The starting design was an 86-residue minibinder modelled against Crl, a sigma factor-binding protein from Gammaproteobacteria, with its third helix lying across the target's strands and neighboring loops.

Target sequence: MTTDTVTHRKLVRKFTAIGPYLREAKSNESEYFFDCLAVCASAKALPEAREFWGWWLMLTTEDSQNFEFHYQLGFFDASGQWQERALPKKHEAEVARTLRDFYDKLGSCMNSLSLSIRPSPALGNNHLLSAA

Starting binder sequence: MKKIDFDEFVDDPENGLYSKEVMRELLKMSDAELEEVFASMSDGQKFNLRYTLQQIMQNPAKFGFDNLKIRLDVMYEVLVELISDQ

The predicted pose of the binder on its target:
Amino acid sequence: MTTDTVTHRKLVRKFTAIGPYLREAKSNESEYFFDCLAVCASAKALPEAREFWGWWLMLTTEDSQNFEFHYQLGFFDASGQWQERALPKKHEAEVARTLRDFYDKLGSCMNSLSLSIRPSPALGNNHLLSAA
Amino acid sequence: MKKIDFDEFVDDPENGLYSKEVMRELLKMSDAELEEVFASMSDGQKFNLRYTLQQIMQNPAKFGFDNLKIRLDVMYEVLVELISDQ
């Protein structure tokens, strides 16, 4: 059975059209990496010293048709490096909102390409996106 | 042409976004001009610009940029090519 094959180049183009999330340099034919700076933690500091609460999401595939995702919420320091940190309660809703907004757009994009997406088993059953 | 001061706090102190004025100046630039400006920015300034773009592009109409989606996309593409793998 021959199915349509979606190329890496086409996926990059489609994912970039979702919004400014895809990190192409961290992505390849089997892995697509996205991140988002959702809330500034240090708005009173000069821009070079600002830090952000946000998330990253990795989309993986072994057959270019069926994709799994996993993600983490946490912290981007002033150098842009990721750190696992529990979100402050006051920012949980906004960070979750940005991730859900992206996830809805990703799902629509994948559906338009007849591609499937599901959570990685590593996320377990009680994660932010389980109840879309 | 006025020089953009990327260290100026001209936004709401609670959110850290670059001002609409700064973003409008950047949106007027050609791709070549954007590359030159971005190459001169510190990593932190570029990171804050990425933050600002991510907020605007989620809802351009909220920020008054709904008719500039193509230019926003171009600016983002130019910016991420200059950001390291951070």
């Amino acid at each position: 059975m021959t199915t349509d094959t979606v190329t890496h180049r086409k996926l990059v183009r489609k994912f970039t059209a979702i919004g400014p999330y895809l990190r192409e340099a961290k992505s390849n034919e089997s892995e697509y990496f996205f991140d988002c700076l959702a809330v500034c933690a240090s708005a009173k500091a000069l821009p070079e010293a600002r830090e952000f609460w946000g998330w990253w999401l990795m989309l993986t595939t072994e057959d270019s048709q069926n994709f799994e995702f996993h993600y983490q919420l946490g912290f981007f320091d002033a150098s842009g490096q990721w750190q696992e940190r529990a979100l402050p309660k006051k920012h949980e809703a906004e960070v979750a909102r940005t991730l859900r907004d992206f996830y809805d757009k990703l799902g629509s994009c994948m559906n338009s390409l007849s591609l499937s997406i599901r959570p990685s088993p590593a996320l377990g059953n009680n994660h932010l996106l389980s109840a879309a | 042409m006025k020089k953009i001061d990327f260290d100026e706090f001209v936004d709401d102190p609670e959110n850290g976004l670059y001002s609409k004025e700064v973003m409008r100046e950047l949106l007027k630039m050609s791709d070549a001009e954007l590359e030159e400006v971005f190459a001169s920015m510190s990593d932190g300034q570029k990171f804050n610009l990425r933050y600002t773009l991510q907020q605007i592009m989620q809802n351009p109409a909220k920020f008054g940029f709904d008719n500039l989606k193509i230019r926003l996309d171009v600016m983002y593409e130019v910016l991420v090519e200059l950001i390291s793998d951070q």

From this helix, binder F47 and Y51 rested on a nonpolar patch around target L37 and F52, while binder Q54 and Q55 hydrogen-bonded to the target backbone. The binder's N-terminal loop lay against target P47 and R50, and its fourth helix reached target P20. All structures and outcomes here were computed, and no affinity was measured. Each trial mutated the template, meaning the best binder so far, and was compared with it.

## Trial 1: F6E, F9Y and L53W

Binder F6 and F9, both in the N-terminal loop, respectively grazed target P47 and lay against target P47 and R50; binder L53 brushed target P20. The triple mutant was a poorer predicted binder. E6 found no steady partner, Y9 kept only target P47, and W53 remained peripheral. Binder Q55 also lost its bond to the target L37 backbone, but no single mutation could be blamed.

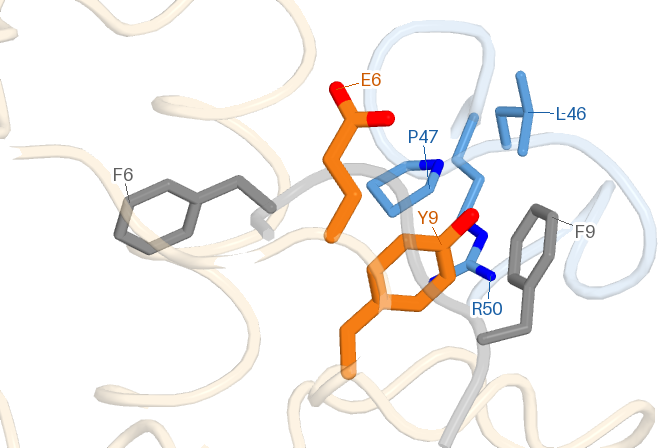
F9Y and F6E near target L46, P47 and R50, with the old binder laid onto the new pose, old side chains gray, new ones orange and target residues blue. Each close-up shows one of several predicted models, with close polar atoms joined by dashes; the text goes by what most predictions agree on, which may be fewer bonds.

## Trial 2: N48T

Binder N48, in helix 3, sat against target P47 and R50 and hydrogen-bonded to the latter. Threonine was predicted to be tolerated, without displacing the template. It gave up the arginine but stayed on target P47 and bonded to its backbone, suggesting that another small polar residue could serve here.

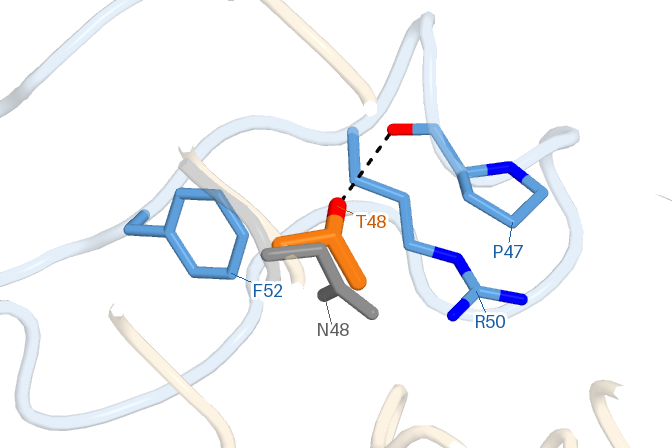
N48T with target P47, R50 and F52.

## Trial 3: F9L

Leucine replaced binder F9, whose ring lay on target P47 and R50. The prediction was essentially unchanged, and the template stayed. L9 made no steady target contact, so the ring's packing probably contributed little.

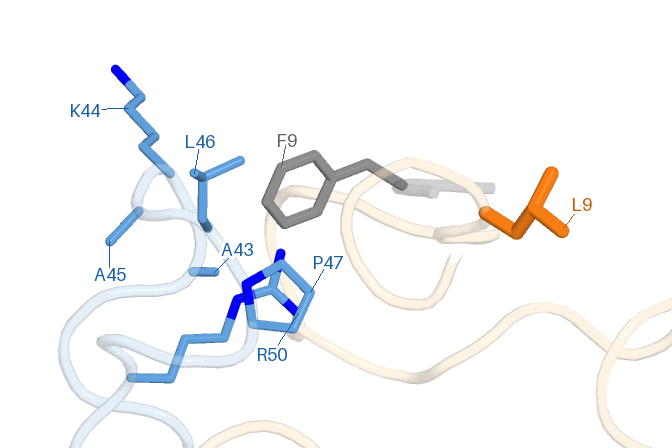
F9L beside target L46, P47 and R50.

## Trial 4: G44N

Binder G44, early in helix 3, made only glancing contact with target P47, E48 and A78. Asparagine was computed to be unfavorable. It hydrogen-bonded to the backbone of target P47 and E48, but binder G16 and Y18 lost their hold on target R50 and P47, respectively. The added side chain may have shifted the target loop away from its other partners.

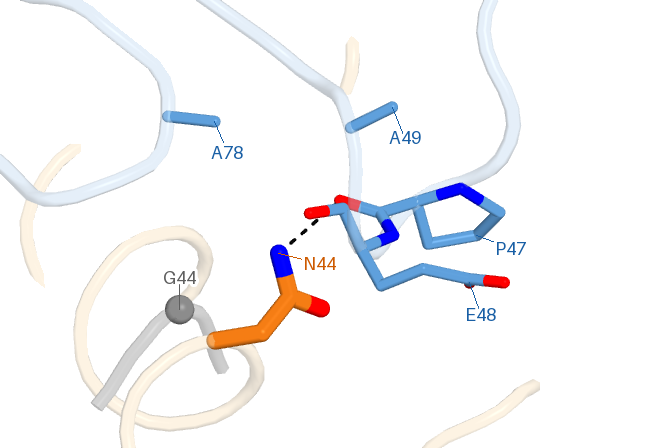
G44N with target P47, E48 and A78.

## Trial 5: Q58N

Binder Q58, which hydrogen-bonded to target R97, was shortened to asparagine. This variant came out behind in the prediction. N58 bonded to target Y21 instead, and glutamine's extra methylene may have given it a more comfortable reach across the interface.

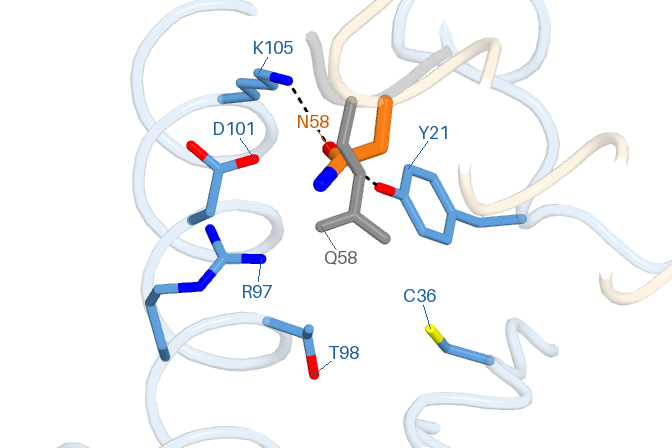
Q58N with target Y21 and R97.

## Trial 6: Q86L

The binder's C-terminal Q86, which skimmed target S79, G80 and Q81, became leucine. The change was computed to be neutral and was not retained. L86 bonded to target R23 through its backbone, an interaction that needs no particular side chain.

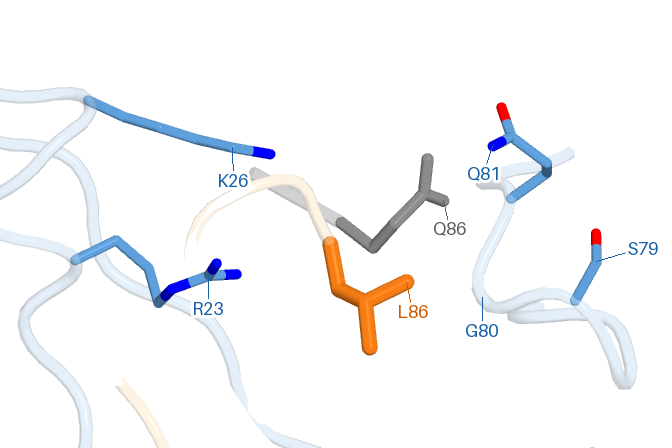
Q86L near target R23, S79, G80 and Q81.

## Trial 7: N48F

Phenylalanine took the place of binder N48, the neighbor and hydrogen-bond partner of target R50. The result was a poorer predicted binder. F48 packed against target P47, R50 and F52 but made no hydrogen bond. Since threonine had given up the arginine bond harmlessly, the ring's bulk seemed the likelier problem.

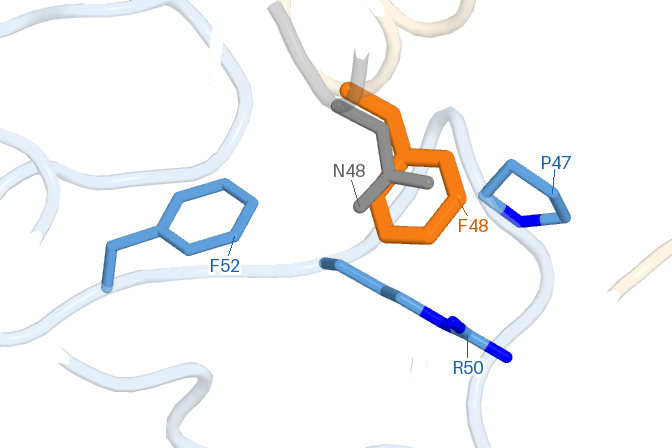
N48F among target P47, R50 and F52.

## Trial 8: F9L, Y51M and L53V

Binder Y51 lay against target L37, V39, C40 and F52; binder F9 touched target P47 and R50, and binder L53 only edged target P20. Mutating them together was predicted to be severely damaging, and no reliable pose emerged. F9L alone had been tolerated, so losing the central tyrosine was the leading suspect, although L53V could not be excluded.

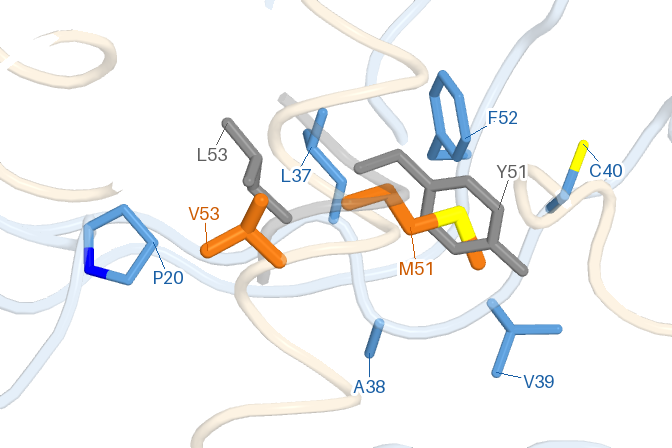
Y51M and L53V with target P20, L37, V39, C40 and F52.

## Trial 9: S42N, N48I and Q55L

Binder S42 sat at the margin of target E48, binder N48 engaged target P47 and R50, and binder Q55 bonded to the backbone of target L37 and A38. The combination came out far behind in the prediction and could not be placed with confidence. Isoleucine and leucine side chains cannot hydrogen-bond, which may have left polar target groups unsatisfied, but the individual effects were unresolved.

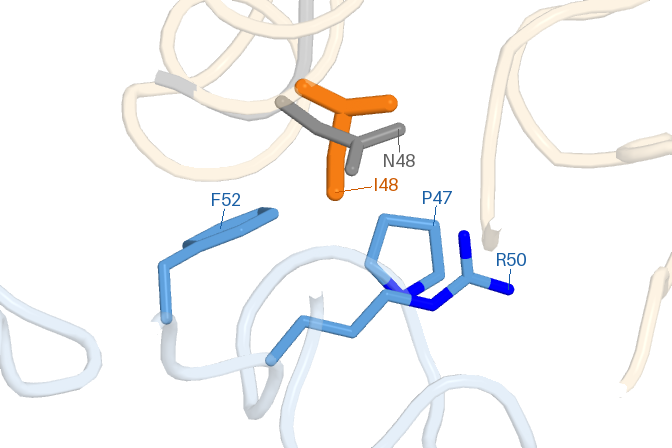
N48I with target P47, R50 and F52.

## Trial 10: E8I, Q45L and Q54R

Binder E8 had no steady partner, and binder Q45 grazed target P47 and E48. Binder Q54 bonded to the backbone of target P20, D35 and L37. The set was computed to be unfavorable. I8 remained unengaged, L45 packed on target P47 and E48, and R54 gained a salt bridge to target D35 while losing the L37 bond. Arginine may have suited this backbone-lined site less well, though it was not tested alone.

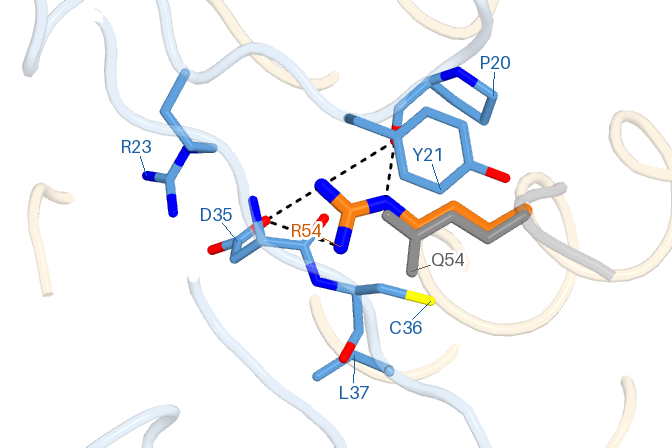
Q54R with target P20, D35, C36 and L37.

## Trial 11: R50Y, Q54R and S84T

Binder R50 formed a salt bridge with target D35, despite lying near the positive target R23. Binder Q54 held the adjacent target backbone, and binder S84 brushed target R23. This variant was a much poorer predicted binder, with no dependable pose. Removing the salt bridge while enlarging position 54 could have disrupted the site, but the mutations could not be separated.

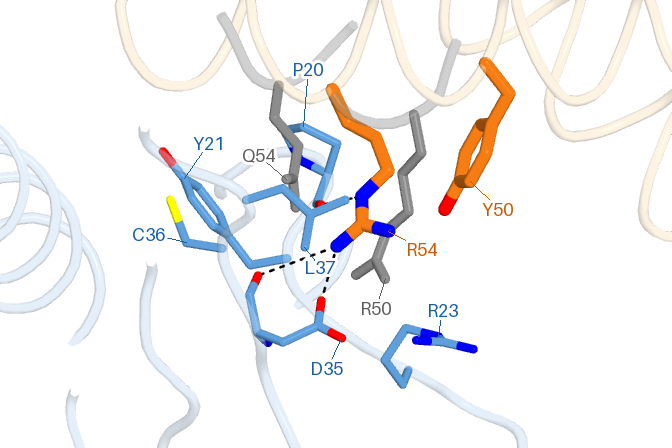
Q54R and R50Y near target P20, R23, D35 and L37.

## Trial 12: D43I, Q55K and E77Q

Binder D43 lacked a steady contact, binder Q55 bonded to the backbone of target L37 and A38, and binder E77 lightly touched target T16. Together the mutations were predicted to be advantageous, and all three entered the template. K55 kept the A38 bond and formed a salt bridge with target E94, although target R97 was close. I43 just reached target S79, and Q77 stayed peripheral. The salt bridge was a plausible cause, but removing two acidic binder residues might also have helped.

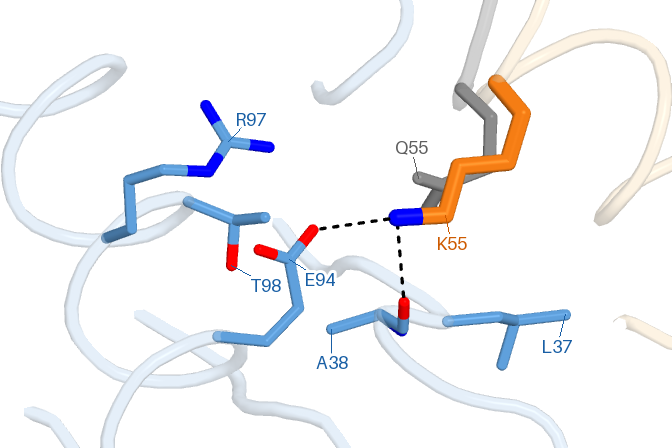
Q55K with target A38, E94 and R97.

## Trial 13: E14K

The charge of binder E14, a loop residue in faint contact with target A43, was reversed. The variant came out level in the prediction and was not adopted. K14 was equally marginal, and the neighboring alanine offered no charge to favor either residue.

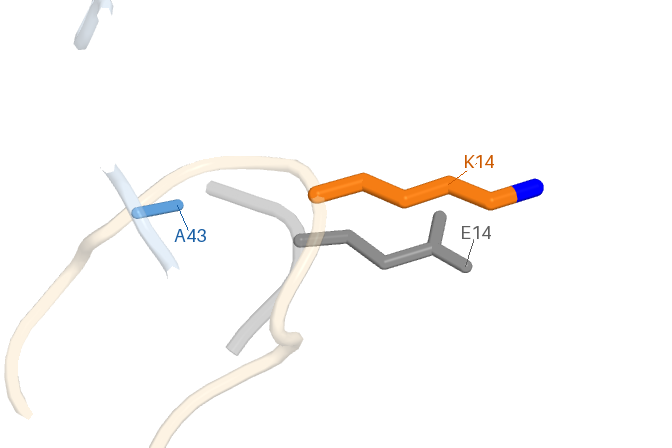
E14K beside target A43.

## Trial 14: V80G

Binder V80, in helix 4, had no steady target contact. Its replacement by glycine was computed to be unfavorable. G80 was likewise unengaged, and binder D7 slipped off target L46. The contacts explained little; glycine may have weakened the helix or its packing within the binder.

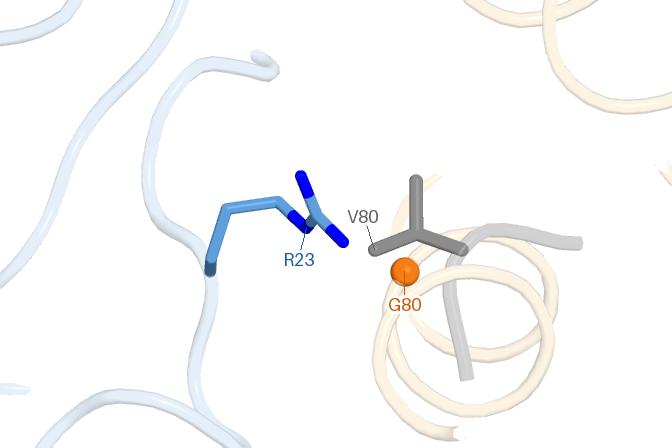
V80G near target R23.

## Trial 15: N48H

In this template, binder N48 lay against target P47 and F52 and bonded to target R50. Histidine was predicted to be highly damaging. Yet H48 kept these interactions and also packed on the arginine, so the contacts did not account for the loss. As with phenylalanine, a rigid ring may have fitted poorly.

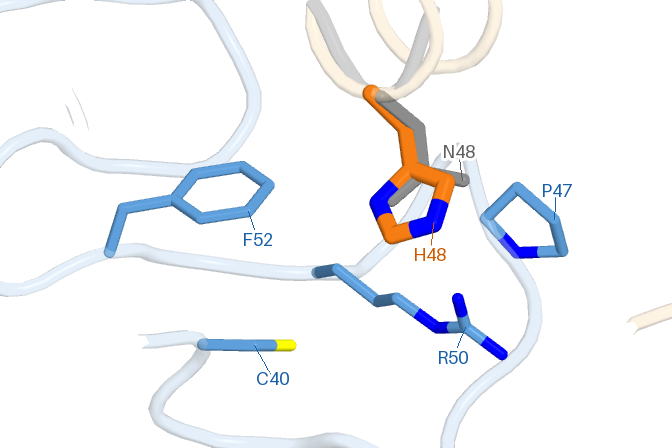
N48H with target P47, R50 and F52.

## Trial 16: F47M

Binder F47, which now rested on target S79 and G80, became methionine. The mutant was a better predicted binder and became the template. M47 kept target G80 and reached target L37 and F52, probably because its flexible chain followed the nonpolar surface more closely. Binder I43 settled onto target S79, while binder N48 lost its bond to target R50.

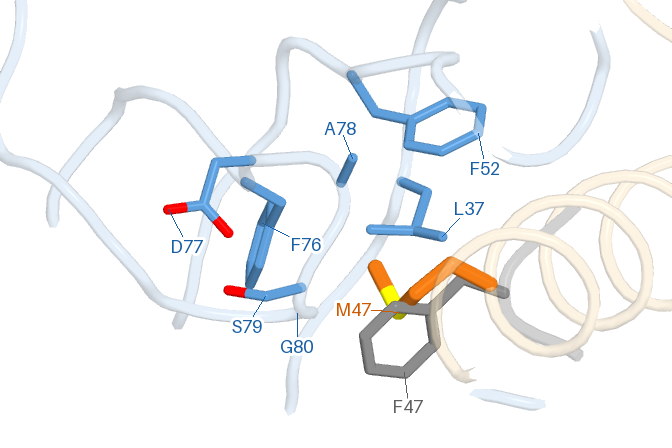
F47M with target L37, F52, S79 and G80.

## What the predictions favored

The best design carried D43I, F47M, Q55K and E77Q. It was a far better predicted binder than the starting design, and its interface was modelled with confidence.

Final binder sequence: MKKIDFDEFVDDPENGLYSKEVMRELLKMSDAELEEVFASMSIGQKMNLRYTLQKIMQNPAKFGFDNLKIRLDVMYQVLVELISDQ

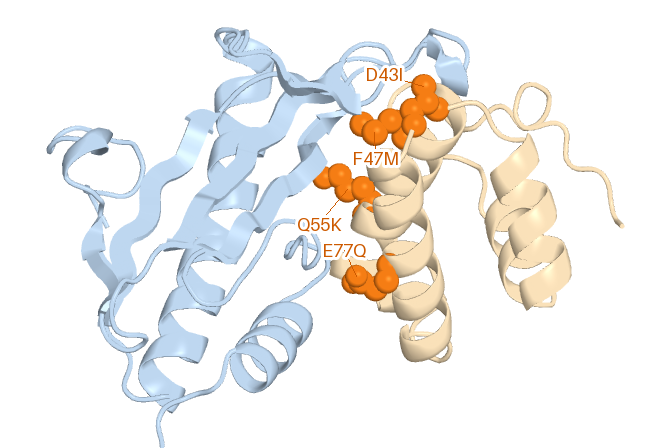
The whole final complex, with the target pale blue, the binder pale orange and side chains that differ from the start as orange spheres.

Helix 3 carried most of the interface. Over target L37 and F52, the predictions favored flexible, nonpolar methionine at binder position 47, alongside tyrosine at 51. The best design flanked these with polar binder residues: R50 paired with target D35, Q54 bonded to the target L37 backbone, and K55 paired with target E94. Support for positions 50, 51, 54 and 55 came from contacts and combined mutations, and was therefore less direct. Glutamine was preferred to asparagine at binder position 58, where it finally engaged target P20 and Y21.

Beside the target's P47 loop, the predictions favored small binder residues: glycine at 44, and asparagine or threonine at 48. Binder positions 9, 14 and 86 accepted the single substitutions tried. The changes to avoid, on these predictions, were rings at 48, asparagine at 44 or 58, and glycine at 80, even where the new residue appeared to add contacts.